# Reading a minibinder's interface with ferredoxin

The surface this binder covers on ferredoxin from *Desulfosarcina widdelii* combines nonpolar helical side chains, neighbouring loops and several charged residues. The binder is a 63-residue miniprotein with three helices.

Target sequence: MSKKKLKVITERCVGCRICELACSMSHFNGAFNYRNGLIRVESNRDFGLNKSIKNIDRPHICIQCDPAPCIEICPVDAFDMNEQLHISIVDQENCIGCEQCINECPYDVMTLCRENEEAKALKCDLCGGEPRCVLYCPVGALVYE

Starting binder: GGYYKYFSEDEMLKILIPLFYEFKEEFKNIEEAKEFIRYMKRRSNRKFRRLYRRFLREIDKQQ

Predicted structure:
Amino acid sequence: MSKKKLKVITERCVGCRICELACSMSHFNGAFNYRNGLIRVESNRDFGLNKSIKNIDRPHICIQCDPAPCIEICPVDAFDMNEQLHISIVDQENCIGCEQCINECPYDVMTLCRENEEAKALKCDLCGGEPRCVLYCPVGALVYE
Amino acid sequence: GGYYKYFSEDEMLKILIPLFYEFKEEFKNIEEAKEFIRYMKRRSNRKFRRLYRRFLREIDKQQ
Repeated sequence: MSKKKLKVITERCVGCRICELACSMSHFNGAFNYRNGLIRVESNRDFGLNKSIKNIDRPHICIQCDPAPCIEICPVDAFDMNEQLHISIVDQENCIGCEQCINECPYDVMTLCRENEEAKALKCDLCGGEPRCVLYCPVGALVYE
Repeated sequence: GGYYKYFSEDEMLKILIPLFYEFKEEFKNIEEAKEFIRYMKRRSNRKFRRLYRRFLREIDKQQ
């Protein structure tokens, strides 16, 4: 079986940000984290120089980099491979909350989850194989295939 | 997937309601969820600010 990948079809995106909401709600674990979740829509507008206003909306996702800056920078080796999904995830037991991986992510799609005075890094886990960003995108700008 | 080039505000709201219900039981403080939706509204263009305003009203009906 070929492995599935989360992909962006940027030209379909309309900037509704429902994917951000779905991702943040999917990763709520005792303390709601609303800061971009693990998917981030970059919205740009072209004002003043064109005859029409043009919205350019681009979802940014974890592309499972190889080599992965987040894994390489981790001082405690807290990233585990999920063999079924072919992704890396942050081991919540081993993570120390140093934020180095968040700072090194070129797509800025890692976040710090604060829970009961502990802060641990999170990256996309594909919602266990059924990405909610795909499920709730009304325009098919996100696909998992 | 399929083709979804034109979604109305009503159609998008119909997507948001099931999303809220999927995670409703996980909220300990509904006001935090509403604060995030207000944040999304502020980040949105005029069209989607109205969508999220309507979503907030629907959530208020659940209280």

At the outset, binder helix 1 lies across target L21, A22, M25, Y136 and P138. Helix 2 reaches target R17, E20 and Y34, while helix 3 meets the target loop from V14 to C16.

All structures and effects on binding here are computed predictions, not measurements. Each round alters the parent, meaning the best design so far.

## Helix 1 beside target Y136

Problem 1. Can I15V be regarded as beneficial for engaging the target?

Solution. No, it is predicted to be inconsequential, and the parent stays. In helix 1, binder I15 rests against target Y136 and P138. Valine, one carbon shorter, keeps Y136 but loses P138. A smaller nonpolar side chain appears adequate here.

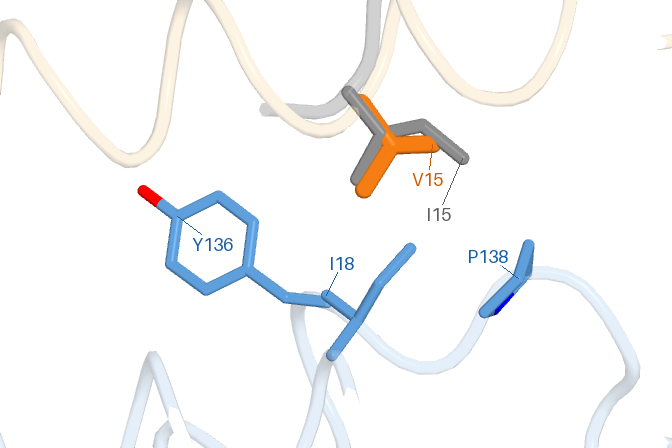
I15V is shown with the old side chain in gray, the new one in orange, and target I18, Y136 and P138 in blue. Each close-up shows one of several predicted models, with close polar atoms joined by dashes; the text counts only contacts that most of the models share.

Problem 2. After P18G, how well does this binder bind?

Solution. Probably better than before, so this variant becomes the parent. Binder position 18 only grazes target Y136 with either residue, and binder Y52 loses a hydrogen bond to the target's I18 backbone. Contacts therefore do not explain the gain. Proline cannot donate a backbone hydrogen bond, so removing it may relieve strain in helix 1.

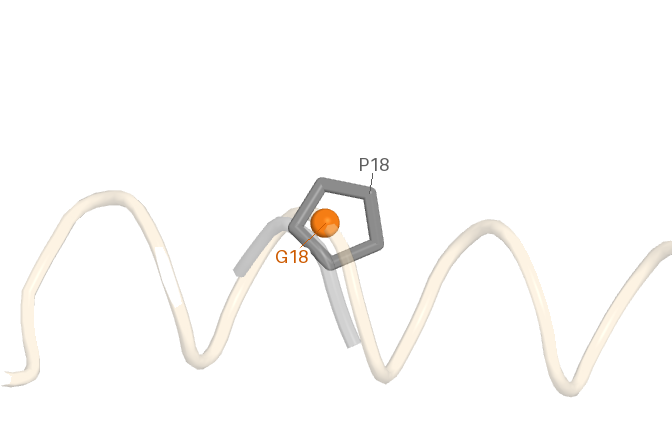
P18G is shown with no target residue near enough to draw.

## The flanks of helix 2

Problem 3. Is the E32N variant a poorer binder than the parent?

Solution. No, it is modelled as equivalent and is not kept. Binder E32, in helix 2, lies against target F32, whereas the shorter, neutral asparagine only brushes target F32 and Y34. That glutamate contact seems to contribute little.

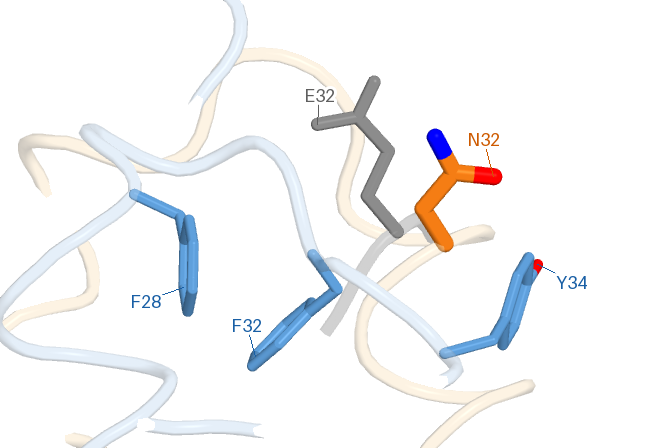
E32N is shown with target F28, F32 and Y34.

Problem 4. How would binding shift if the binder took on E26K and S44V?

Solution. It would probably strengthen, and both changes carry forward. In the loop after helix 2, binder S44 hardly reaches target R17, but valine settles against it, plausibly using the nonpolar part of the arginine. In helix 1, binder position 26 trades a faint contact with target F28 for one with N29. Binder Y4 also gains target V139, while binder M12 loses target C16. Neither change can take the credit alone.

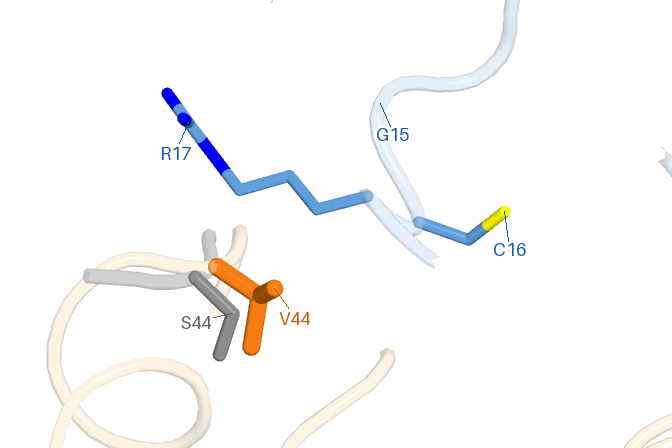
S44V is shown with target G15, C16 and R17.

## Polar contacts on helices 3 and 1

Problem 5. Would Y52E be a gain or a loss for binding?

Solution. A large predicted loss, so the parent stands. Binder Y52, in helix 3, hydrogen bonds to the backbone of target C16, while glutamate makes no lasting contact. The binder also moves, pulling its M12 off target P138 and its L16 off target I18. Glutamate is shorter than tyrosine and, when charged, cannot donate a hydrogen bond, which may leave the helix without a tether.

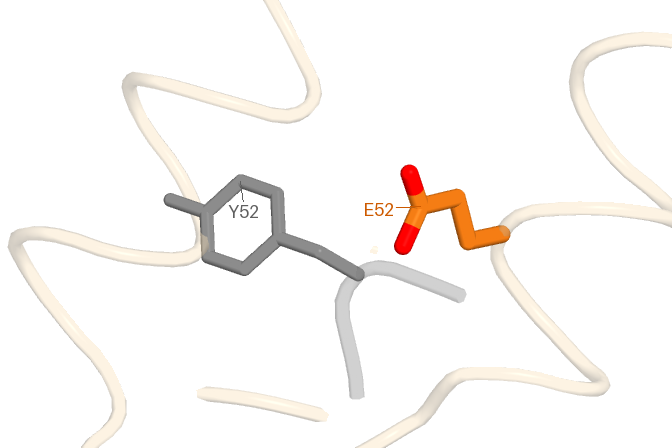
Y52E is shown with the old binder laid onto the new pose and no target residue near enough to draw.

Problem 6. Can Y4E with Y52W be regarded as beneficial?

Solution. No, the pair is predicted to be detrimental and is dropped. In the binder's N-terminal loop, Y4 touches target R12 and V139, and glutamate gives up both. Binder W52 retains the backbone hydrogen bond to target C16 and adds packing against R17, I18 and L21. Extra contact evidently does not ensure a better design, though this round cannot tell us which change costs more.

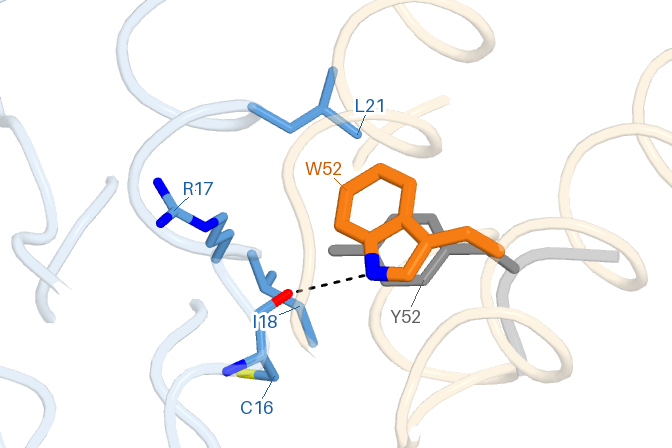
Y52W is shown with target C16, R17, I18 and L21.

Problem 7. Is the E22W variant a poorer binder than the parent?

Solution. Yes, it is predicted to be far poorer, and it is discarded. Binder E22, in helix 1, forms a salt bridge with target R132 and a hydrogen bond with Y136. The variant cannot be placed reliably on the target, so its contacts are unknown. A bulky, neutral ring presumably cannot replace a carboxylate that serves both polar partners.

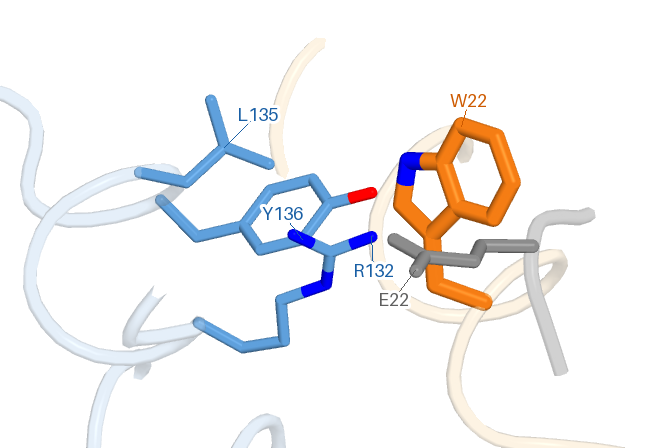
E22W is laid onto the earlier design's pose, beside target R132, L135 and Y136.

## The binder's ends and its position 18

Problem 8. How would binding shift with G1P, Y52W and F55A together?

Solution. It would likely weaken a great deal, so none is kept. Binder W52 again bonds to the target's C16 backbone and lies against R17, I18 and L21. Binder G1 and F55 have only glancing contacts, with target R12 and L21 respectively, and their replacements lose these. Such small losses hardly explain the outcome. Removing the F55 ring might disturb the binder's own packing, but the changes are not separated.

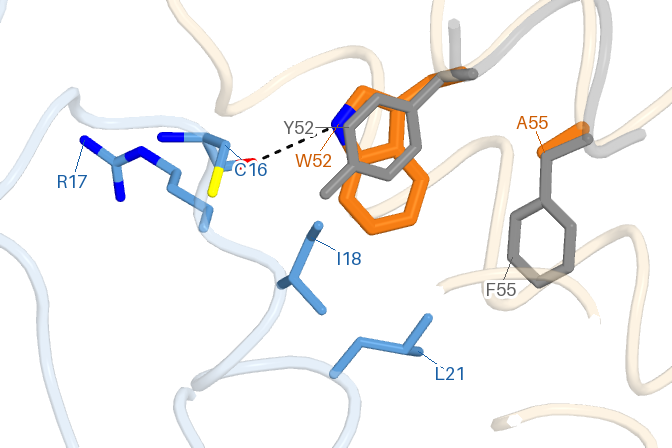
Y52W and F55A are shown with target C16, R17, I18 and L21.

Problem 9. Would Y4E alone be a gain or a loss?

Solution. Neither one, by prediction, and the parent remains. Binder position 4 again lets go of target R12 and V139, but binder Y3 picks up the former and F7 the latter, perhaps compensating. Now reconsider round 6: since Y4E is tolerated alone, Y52W is the likelier cause of that loss, by itself or in combination.

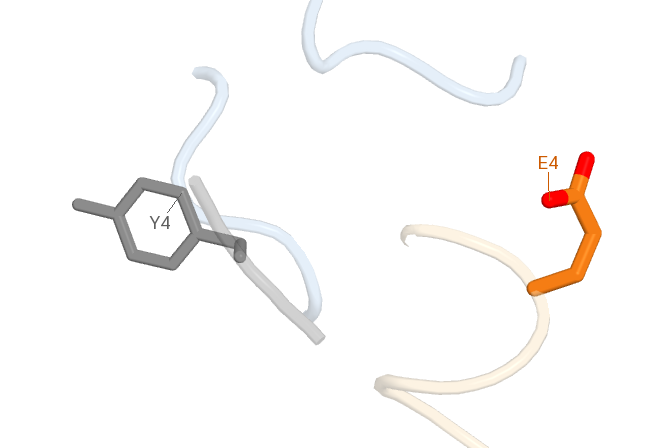
Y4E is shown with the old binder laid onto the new pose and no target residue within drawing range.

Problem 10. Can G1N with G18A be regarded as beneficial?

Solution. No, the pair is computed to be inconsequential and is left behind. Binder N1 loses glycine's slight contact with target R12, and binder A18 skims target Y136 as glycine does. Alanine's apparent acceptability fits the idea that round 2 gains from removing proline, with no special need for glycine.

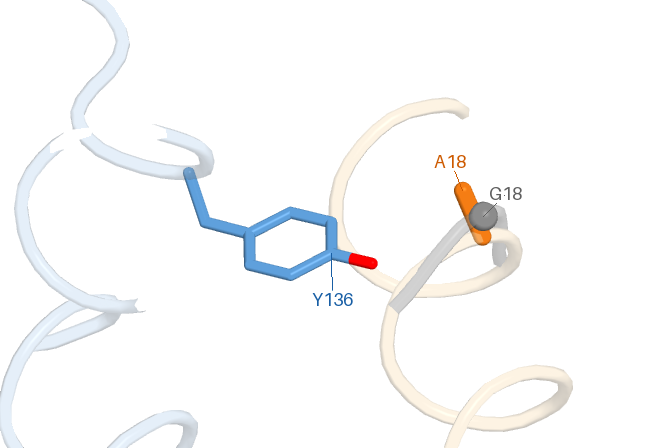
G18A is shown with target Y136.

## Along the target helix from E20 to M25

Problem 11. After L19F, F27W and A33L, how well does this binder bind?

Solution. Probably far less well, so the parent is retained. Binder F19 meets the same target residues as leucine: L21, A22, M25 and Y136. In the following loop, binder W27 keeps target M25 and adds G30. In helix 2, binder L33 reaches target M25 and F32, where alanine has no stable contact. All three larger side chains converge on target M25, so crowding is plausible, although no single change can be blamed.

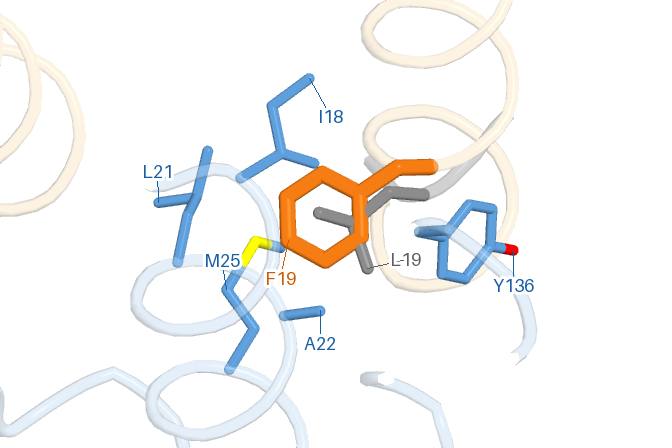
L19F is shown with target I18, L21, A22, M25 and Y136.

Problem 12. Is the variant with F7V, M40E and N45E a poorer binder than the parent?

Solution. No, it is predicted to be a better one, and it becomes the parent. Binder V7 keeps phenylalanine's contact with target P138. In the loop after helix 2, binder E45 turns a marginal contact with target N55 into packing and a hydrogen bond, despite the like charge of target D57 nearby. Binder E40 stays against target E20 and L21 but loses methionine's contact with R17 and brings negative charge close to E20. The new hydrogen bond may help offset these repulsions, but the gain belongs to the set.

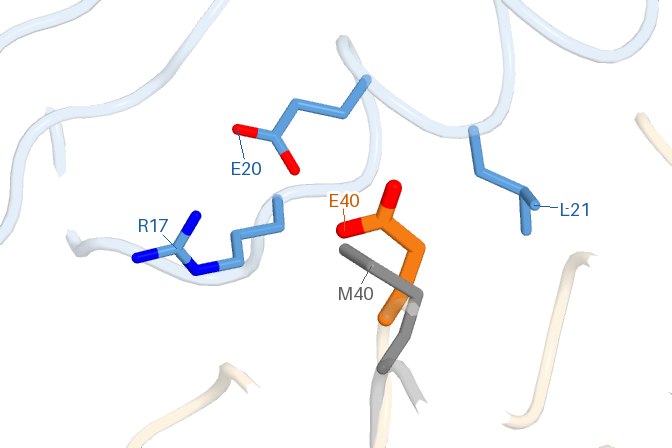
M40E is shown with target R17, E20 and L21.

## The target stretch from S26 to R35

Problem 13. How would binding shift if the binder took on E32Q?

Solution. It would probably not shift, and the parent stays. Binder E32 now leans on target F28, and the similarly sized glutamine does the same. Together with E32N, this suggests that the position does not need a charge.

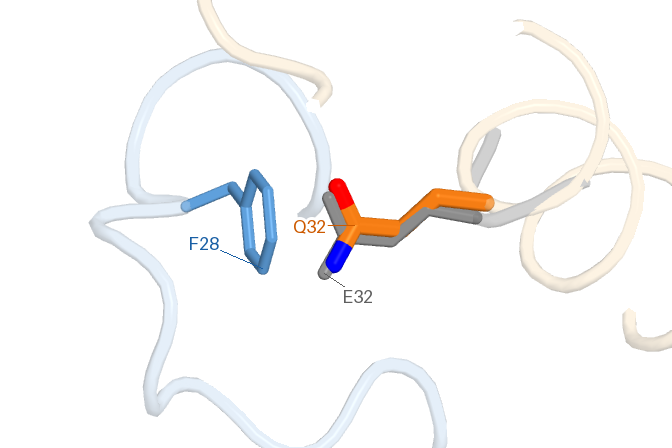
E32Q is shown with target F28.

Problem 14. Would I15E with K26L be a gain or a loss?

Solution. A large loss is predicted, and both are dropped. Binder E15 keeps target P138 but loses Y136, placing a charge on a largely nonpolar patch. In this parent, binder K26 lies against target S26 and F28 and hydrogen bonds to their backbones. Leucine cannot make those side-chain bonds and touches target M25 and N29 instead. Either the misplaced charge or the lost bonds could contribute.

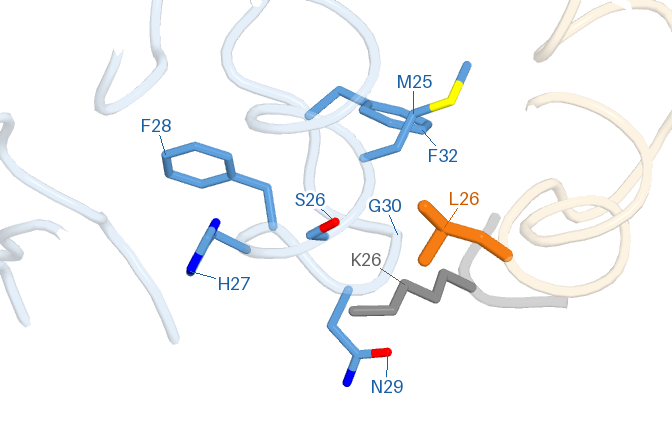
K26L is shown with target M25 through G30 and F32.

Problem 15. Can F23Y with K26E be regarded as beneficial?

Solution. No, the pair is expected to be inconsequential and is not adopted. In helix 1, binder Y23 keeps target M25 and S26 but loses R132. Binder E26 still touches target F28, without lysine's backbone hydrogen bonds. Those bonds thus look dispensable, which points suspicion at I15E in round 14, though leucine may carry its own cost.

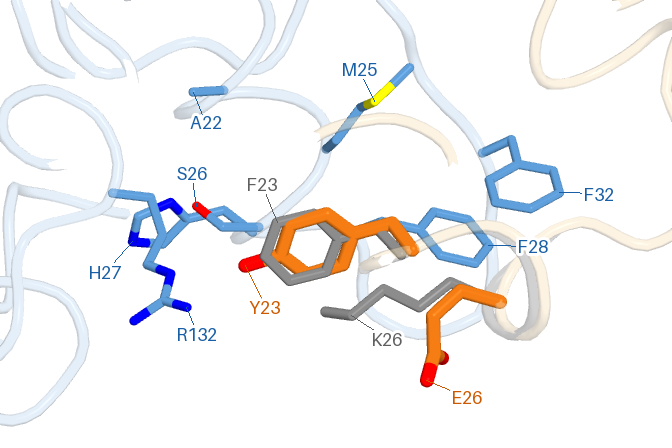
F23Y and K26E are shown with target residues including M25, S26, F28 and R132.

Problem 16. After Y39W, how well does this binder bind?

Solution. Probably about as well as before, so the parent holds. Binder Y39, in helix 2, rests on target Y34 and R35, while tryptophan keeps only R35. Binder I37 also slips off target L21. This site seems to accept either aromatic side chain.

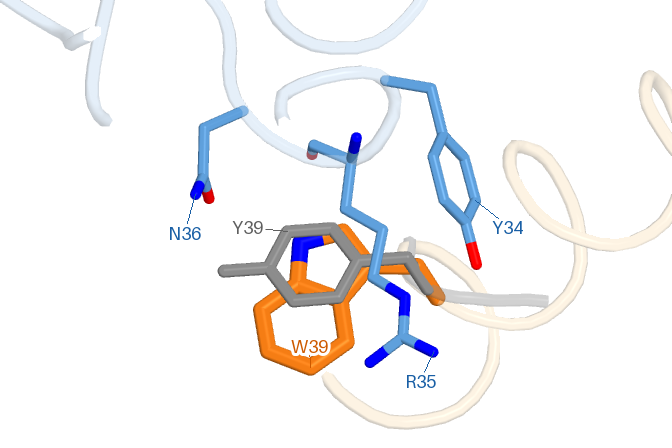
Y39W is shown with target Y34, R35 and N36.

## The whole interface

The best design comes from round 12 and carries F7V, P18G, E26K, M40E, S44V and N45E. It is predicted to bind far better than the starting binder, with a confidently modelled interface.

Final binder: GGYYKYVSEDEMLKILIGLFYEFKEKFKNIEEAKEFIRYEKRRVERKFRRLYRRFLREIDKQQ

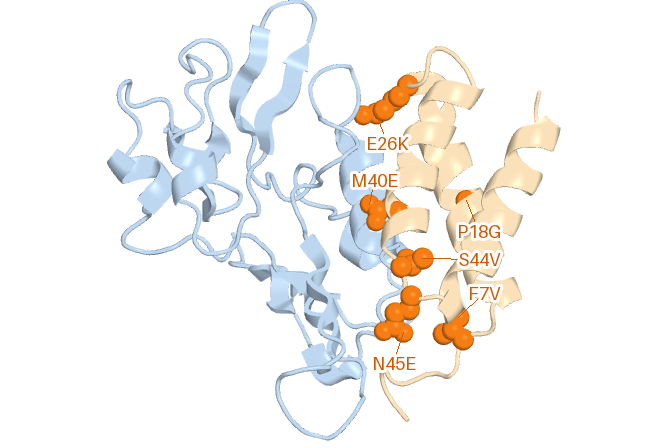
The final complex shows the target in pale blue and the binder in pale orange, with side chains that differ from the start as orange spheres.

The predictions favor a nonpolar face on binder helix 1, where I15, L16, L19 and F23 cover target I18, L21, A22, M25, Y136 and P138. Binder F36 and F48 extend the packing, and binder R43 pairs with target E20, though these three are untested. The clearest preferences are polar: glutamate at binder position 22 for target R132 and Y136, and tyrosine at binder position 52 for the target's C16 backbone.

They also favor glycine, or probably alanine, over proline at binder position 18. Binder V44 against target R17 and binder E45 against target N55 are favored as members of their sets, while binder positions 4, 32 and 39 tolerate the replacements tried.

On the binder, the predictions argue against tryptophan at 22 and glutamate at 52. Less certainly, they discourage tryptophan at 52, a negative charge at 15, and enlarging several side chains around target M25 at once.